# Nanobody substitutions against the MinC C-terminal domain

The target is the septum formation inhibitor MinC C-terminal domain-containing protein from Acetobacter.

Target sequence: MASGAEVSAGGSIHIYGPLRGRAIAGIGGNADARIFTRALEAELVAIDGFYATAEEMDAEHTSKPAQVALSGETLTFLPLA

Starting nanobody, numbered sequentially along the chain: QVQLQESGGGLVQPGGSLRLSCAASGSISDFYFIGWYRQPPGKQREWVATINSGGTLRYADSVKGRFAISRDNAKNTVYLQMNDLKPEDTAVYYCNALARGSNSWGQGTQVTVSS

In silico complex, binder last:
Amino acid sequence: MASGAEVSAGGSIHIYGPLRGRAIAGIGGNADARIFTRALEAELVAIDGFYATAEEMDAEHTSKPAQVALSGETLTFLPLA
Amino acid sequence: QVQLQESGGGLVQPGGSLRLSCAASGSISDFYFIGWYRQPPGKQREWVATINSGGTLRYADSVKGRFAISRDNAKNTVYLQMNDLKPEDTAVYYCNALARGSNSWGQGTQVTVSS
């Protein structure tokens, strides 16, 4: 997904490739939604009103396969195999 | 572009109440999420409350039962009613809107809770 692009969904979002733009999952209150990408290079990711910008994401997950989930009030970044 | 302006902050004694307003330049029905954050003195900005586009409300545990977020679509305004205020609620309160193509912040309004 190109830089500056935006994708949104009421449920989970699966990006089969690099996520370079913005992904907004769980629109309408679905806190269980997740975002999956093969390379996390996002400008912003959000789930159910909680978001992280590129500046807030750990370098450990940058440009790597990742899943983004909401745990309480905090986005968590989990590696994909 | 959504422009946001907060108002309603001030000095209040413990146990008191304030209502903050966030006026938006565009329609608030077009946002994914709009809500309130606060930055206490010397600390990082923290989340307070959010309304999503479907009208679902969420609150930080520290403010549940004391704060209420609401919106008035006709006035393009989101409110934060703050009751039973405590010294730890002292912060600059910011309105934030995540909308298609934008992530907008207001300039903030100071809330001080002190005897």

Every structure described here, and every gain, loss or lack of effect, is a computational estimate and not a measurement.

## Y32→K

The first mutant replaces Y32, in the binder's CDR1, with lysine, and the modelled interface deteriorates. Tyrosine hydrogen-bonds to target E6 and lies against target E6, S8, I24 and I27, whereas the mutant cannot be placed reliably. Lysine might seem a good partner for glutamate, but it probably cannot cover this partly hydrophobic patch as a ring does. The starting design remains the current lead.

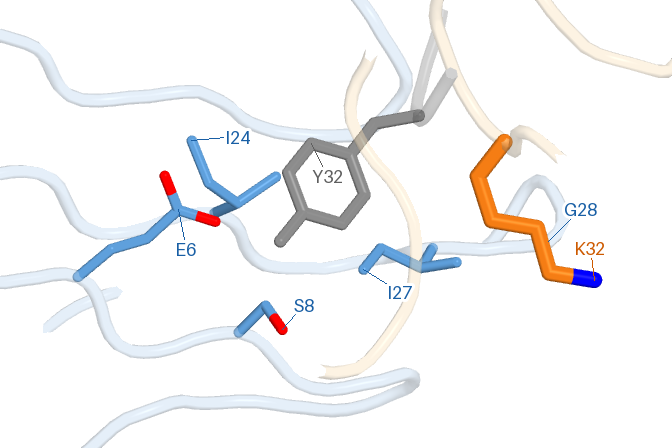
Y32→K near target E6, S8, I24 and I27, with the old side chain in gray, the new one in orange and target residues in blue. Dashes in these pictures mark polar contacts in a single prediction; the description keeps to bonds found in a majority of the models.

## R58→D

Reversing the charge in CDR2 with R58→D makes the modelled interface deteriorate. The arginine rests against target D48 and forms a salt bridge with it. With aspartate, no dependable binding arrangement emerges, plausibly because an attractive pair has become two acids that repel each other. The binder keeps R58.

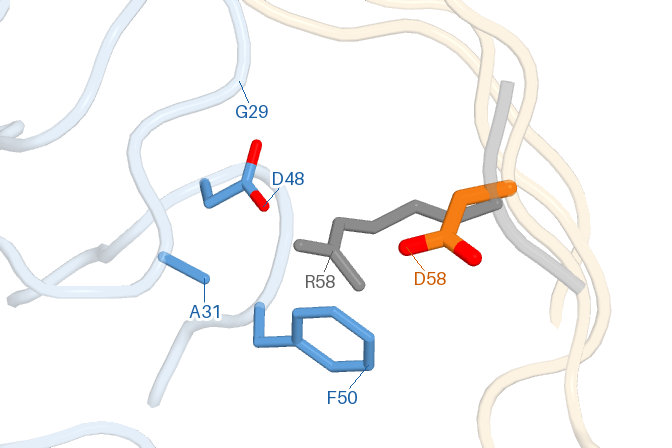
R58→D beside target G29, A31, D48 and F50.

## Y32→D

With aspartate at binder position 32, the modelled interface deteriorates, and the nanobody's placement becomes uncertain. The substitution removes the ring that covers target I24 and I27 and puts a negative charge near target E6. Since both lysine and aspartate fare worse here, loss of the tyrosine itself is the likeliest shared cause.

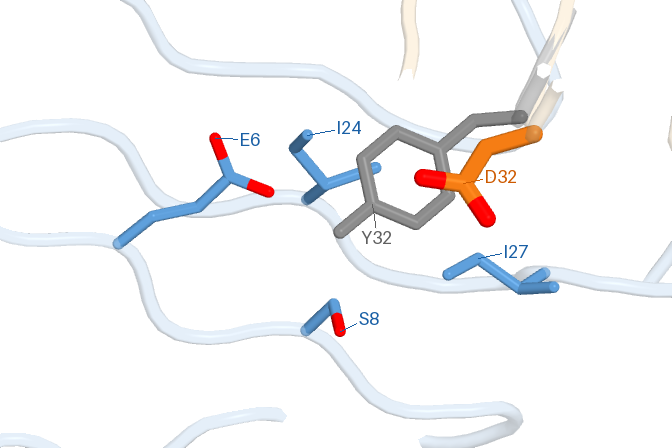
Y32→D with target E6, S8, I24 and I27.

## I34→V

Shortening I34 in CDR1 to valine leaves the modelled interface essentially unchanged. Neither side chain makes a lasting contact with the target, so this conservative exchange presumably has little to act on. It is not carried forward.

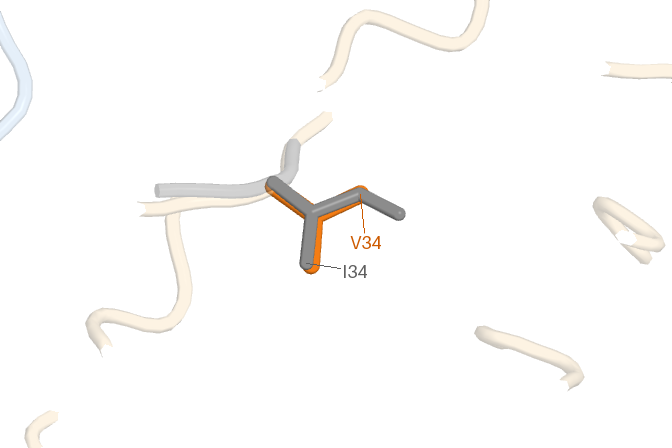
I34→V, with no target residue near enough to be drawn.

## N52→L

The CDR2 substitution N52→L improves the modelled interface greatly. Asparagine touches only target G28, while leucine also reaches D48 and G49, spanning two target loops. Glycines leave their backbone accessible, and a branched nonpolar side chain may fit closely against it.

Neighbouring binder residues adjust too. T56 gains a hydrogen bond to the backbone of target G28, F33 trades contact with target I24 for Y51, and R58 loses its close packing with target D48. This mutant becomes the current lead.

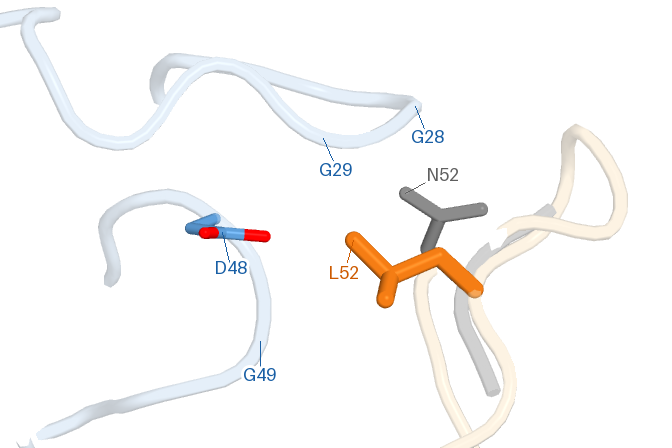
N52→L among target G28, G29, D48 and G49.

## R100→P

When proline replaces R100 in CDR3, the modelled interface holds about level. Arginine forms a salt bridge with target E6, while proline only grazes target E6 and R22. Binder N103 also loses contact with target L44. These losses do not explain a neutral result, though they suggest that the salt bridge contributes little here. The current lead stays as it is.

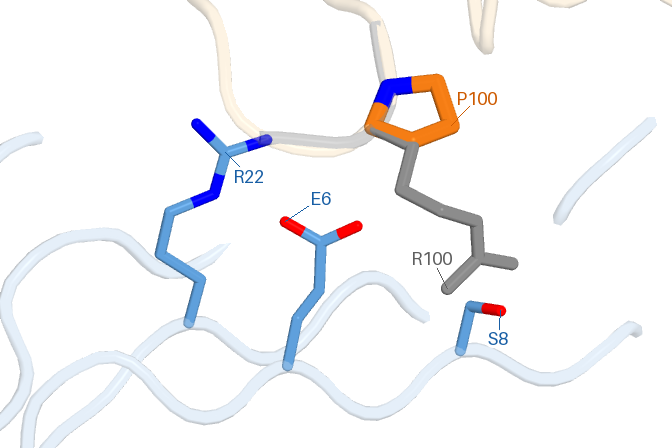
R100→P near target E6, S8 and R22.

## S53→R

The modelled interface deteriorates when S53 in CDR2 becomes arginine. Serine sits at the very edge of contact with target I27 and G28. Arginine settles against I27, but binder F33 loses its contact with target D48. The larger side chain may disturb the surrounding fit by more than its new contact repays, and serine is retained.

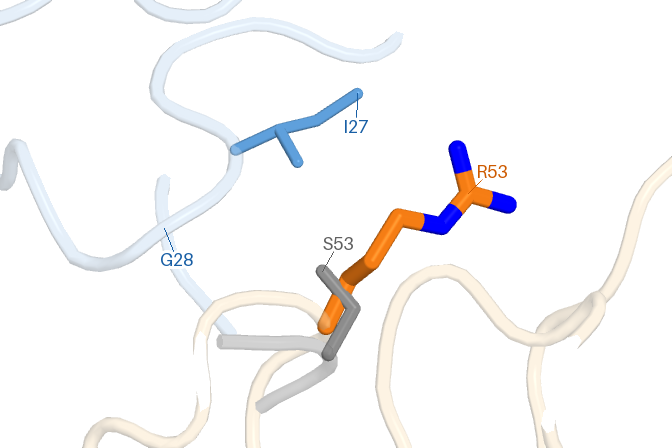
S53→R next to target I27 and G28.

## L52→F

Enlarging binder L52 to phenylalanine causes the modelled interface to deteriorate. The ring keeps leucine's contacts with target G28, D48 and G49 and adds G29, so the contacts alone do not account for the result. A flat, rigid ring may simply suit the space between these loops less well.

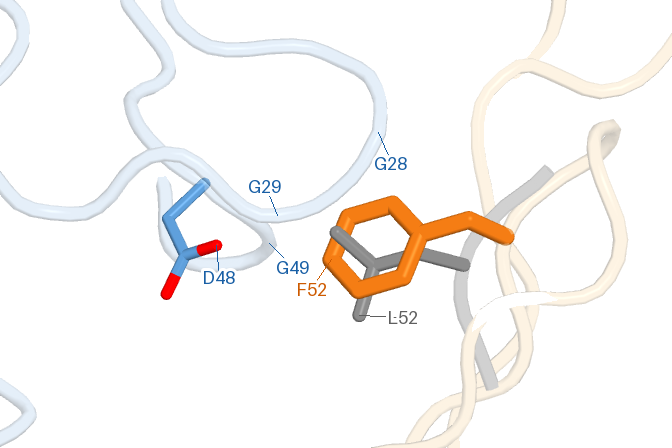
L52→F among target G28, G29, D48 and G49.

## L98→G

L98→G removes a side chain from CDR3, and the modelled interface deteriorates sharply. Leucine lies against L44 on a target strand, and without it the nanobody has no well-defined position. Glycine both gives up hydrophobic contact and makes the loop more flexible, either of which could contribute. The binder keeps L98.

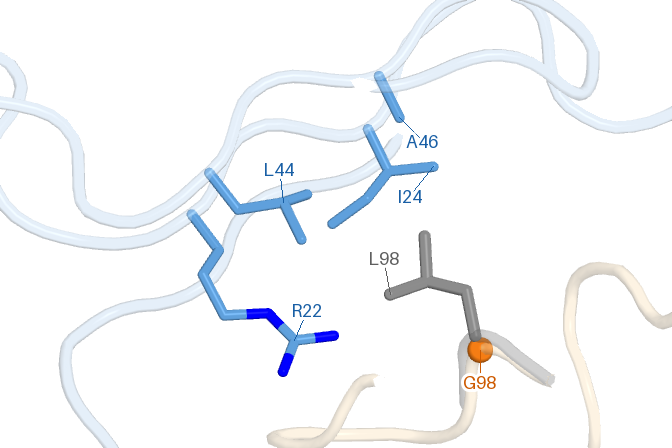
L98→G, with the mutant overlaid on the earlier design's pose, near target R22, I24, L44 and A46.

## L52→M

With methionine in place of binder L52, the modelled interface deteriorates markedly. Methionine still meets target D48 and G49 but no longer reaches G28, and the hydrogen bond from binder T56 to that glycine's backbone disappears. Hydrophobicity alone thus seems insufficient: leucine's compact branch may be what engages both loops well. Leucine stays.

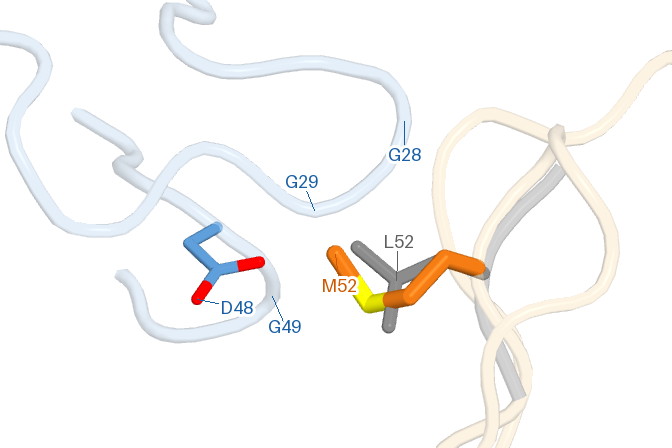
L52→M with target G28, G29, D48 and G49.

## F33→N

A large deterioration of the modelled interface follows F33→N in CDR1. In the current lead, phenylalanine lies across target D48, G49 and Y51. The mutant cannot be positioned with confidence, probably because a small polar amide is a poor replacement for that broad nonpolar surface. The substitution is dropped.

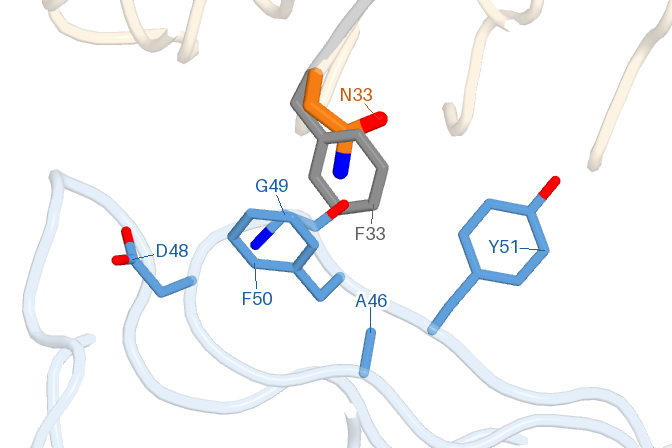
F33→N facing target A46, D48, G49, F50 and Y51.

## T56→V

Exchanging T56 in CDR2 for valine improves the modelled interface. Threonine hydrogen-bonds to the backbone of target G28, whereas valine, with a methyl in place of the hydroxyl, only brushes that residue. The contacts do not explain the gain. One possibility is that the hydrogen bond scarcely repays the cost of taking the hydroxyl out of water. The current lead now carries L52 and V56.

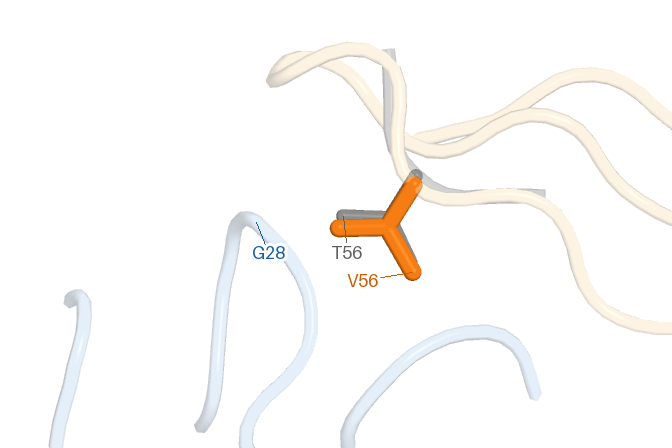
T56→V beside target G28.

## D30→S and N103→E

This mutant combines D30→S in CDR1 with N103→E in CDR3, and the modelled interface improves. Binder position 30 has no persistent target contact before or after. Glutamate at 103 does what asparagine does, touching target L44 and Y51 and hydrogen-bonding to Y51.

The visible difference lies elsewhere, as binder S53 gains a hydrogen bond to the backbone of target G28. This may reflect a small shift in fit, but neither substitution can be credited alone. Both enter the current lead.

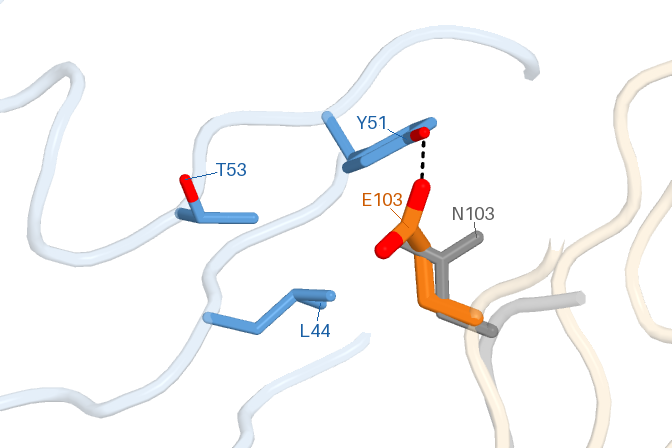
N103→E near target L44, Y51 and T53.

## F33→W

The modelled interface deteriorates steeply when binder F33 grows to tryptophan. Phenylalanine now contacts target D48, G49, F50 and Y51; tryptophan keeps G49 and Y51 and reaches A46, but gives up the others.

Binder R58 gains a hydrogen bond to the backbone of target G29. However, binder L52 loses its contact with target G28, binder S53 loses its hydrogen bond there, and binder N96 no longer fits against target Y51. Taken with the asparagine mutant, this suggests a site sized for phenylalanine, which is retained.

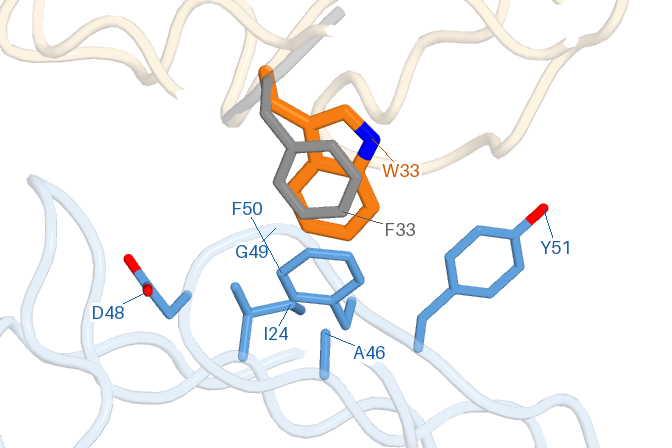
F33→W with target I24, A46, D48, G49, F50 and Y51.

## N96→K and R100→L

Together, the CDR3 substitutions N96→K and R100→L make the modelled interface deteriorate severely. Lysine stays against target Y51 but lacks asparagine's hydrogen bond to it, and leucine touches target E6 without arginine's salt bridge. Binder F33 also loses target D48 and F50, and binder S53 loses its bond to target G28.

The earlier tolerance of proline at 100 casts suspicion on N96→K, although this pair cannot separate the effects. Neither is kept.

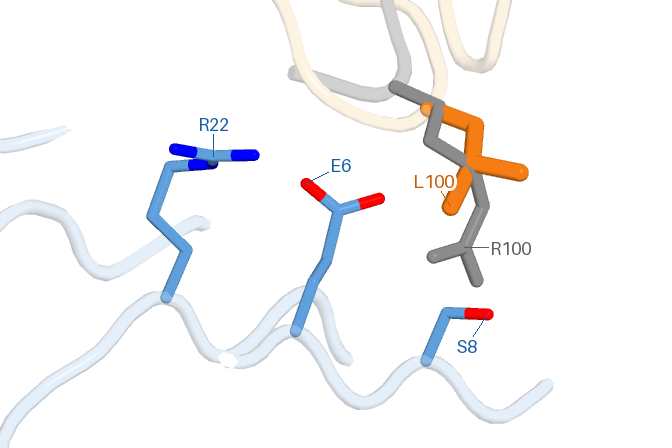
R100→L near target E6, S8 and R22.

## L52→P and R100→Y

Pairing L52→P in CDR2 with R100→Y in CDR3 brings a large deterioration of the modelled interface. Proline retains contact with target G28 but not D48 or G49, and tyrosine meets target E6 without a salt bridge.

Binder F33 shifts from target F50 and Y51 toward I27, and binder S53 loses its backbone hydrogen bond to target G28. A new salt bridge between binder E103 and target R22 evidently does not compensate. Losing L52 is a plausible cause, given the other mutants there, but it is not isolated. The current lead is unchanged.

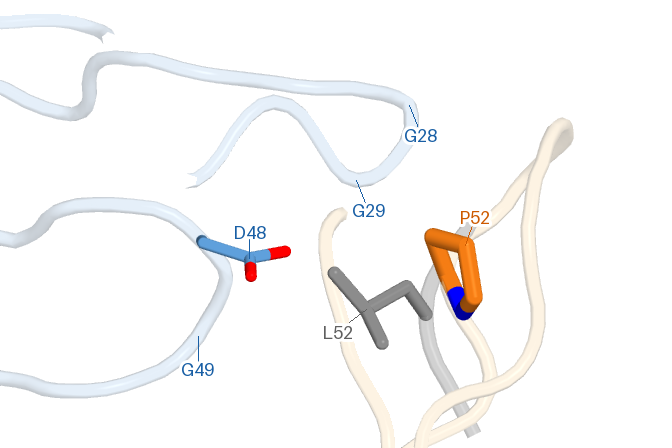
L52→P among target G28, G29, D48 and G49.

## A99→T and R100→K

With the adjacent CDR3 substitutions A99→T and R100→K, the modelled interface deteriorates. Threonine preserves alanine's backbone hydrogen bond to target R22. Lysine keeps the positive charge but only skims target E6 and R22, whereas arginine lies against E6 and forms a salt bridge. Either that weaker contact or threonine's added bulk could be responsible, and the neutral proline mutant cautions against blaming the salt bridge alone. Neither substitution is carried forward.

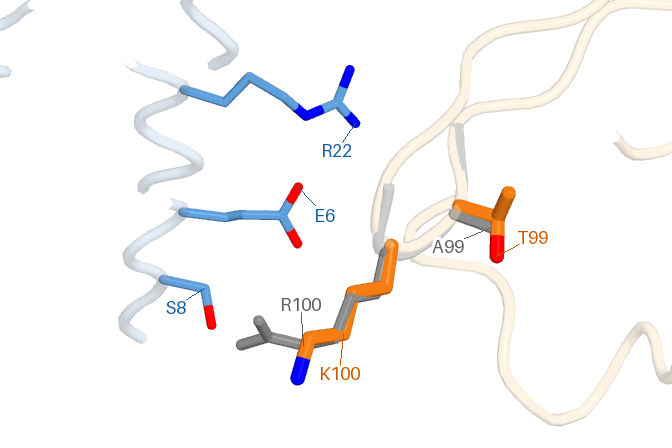
A99→T and R100→K beside target E6, S8 and R22.

## The design with D30→S, N52→L, T56→V and N103→E

The best design overall carries these four substitutions. Its modelled interface is greatly improved over the starting one and is predicted with confidence.

Final sequence: QVQLQESGGGLVQPGGSLRLSCAASGSISSFYFIGWYRQPPGKQREWVATILSGGVLRYADSVKGRFAISRDNAKNTVYLQMNDLKPEDTAVYYCNALARGSESWGQGTQVTVSS

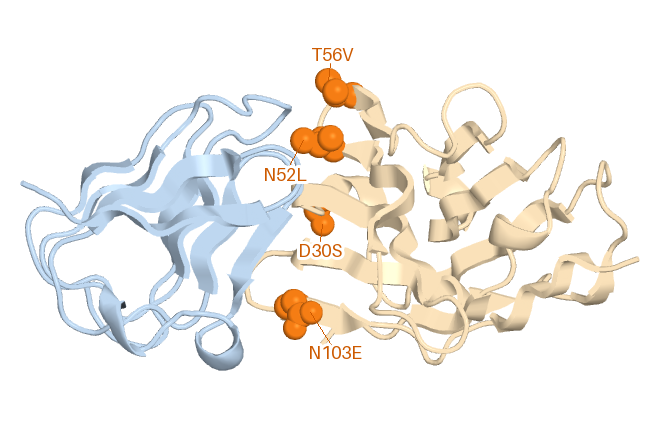
The whole final complex, with the target in pale blue, the binder in pale orange and the side chains that differ from the start as orange spheres.

## What this target wants from a binder

The predictions favor well-sized aromatic and aliphatic side chains at the heart of the interface. Binder Y32 covers target E6, S8, I24 and I27, and binder F33 lies along target D48 to Y51. Leucine at binder position 52 joins the target's G28 and D48–G49 loops, while leucine at 98 meets target I24 and L44.

Around these, the favored design pairs binder R58 with target D48 and hydrogen-bonds to target Y51 through binder N96, E103 and W105. Binder S53 bonds to the backbone of target G28, and binder A99 and G101 make backbone hydrogen bonds to target R22 and E6, respectively. Framework W47 contacts target F50 and E73, though its importance is untested. Valine is preferred over threonine at binder position 56, while S30 and E103 are supported only as a pair.

On the binder, the predictions argue against lysine or aspartate at 32, asparagine or tryptophan at 33, arginine at 53, aspartate at 58 and glycine at 98. At 52, even phenylalanine and methionine fall short of leucine. Valine at 34 and proline at 100 are tolerated without benefit. Overall, the predictions favor side chains that fit their own site and preserve the key contacts around them.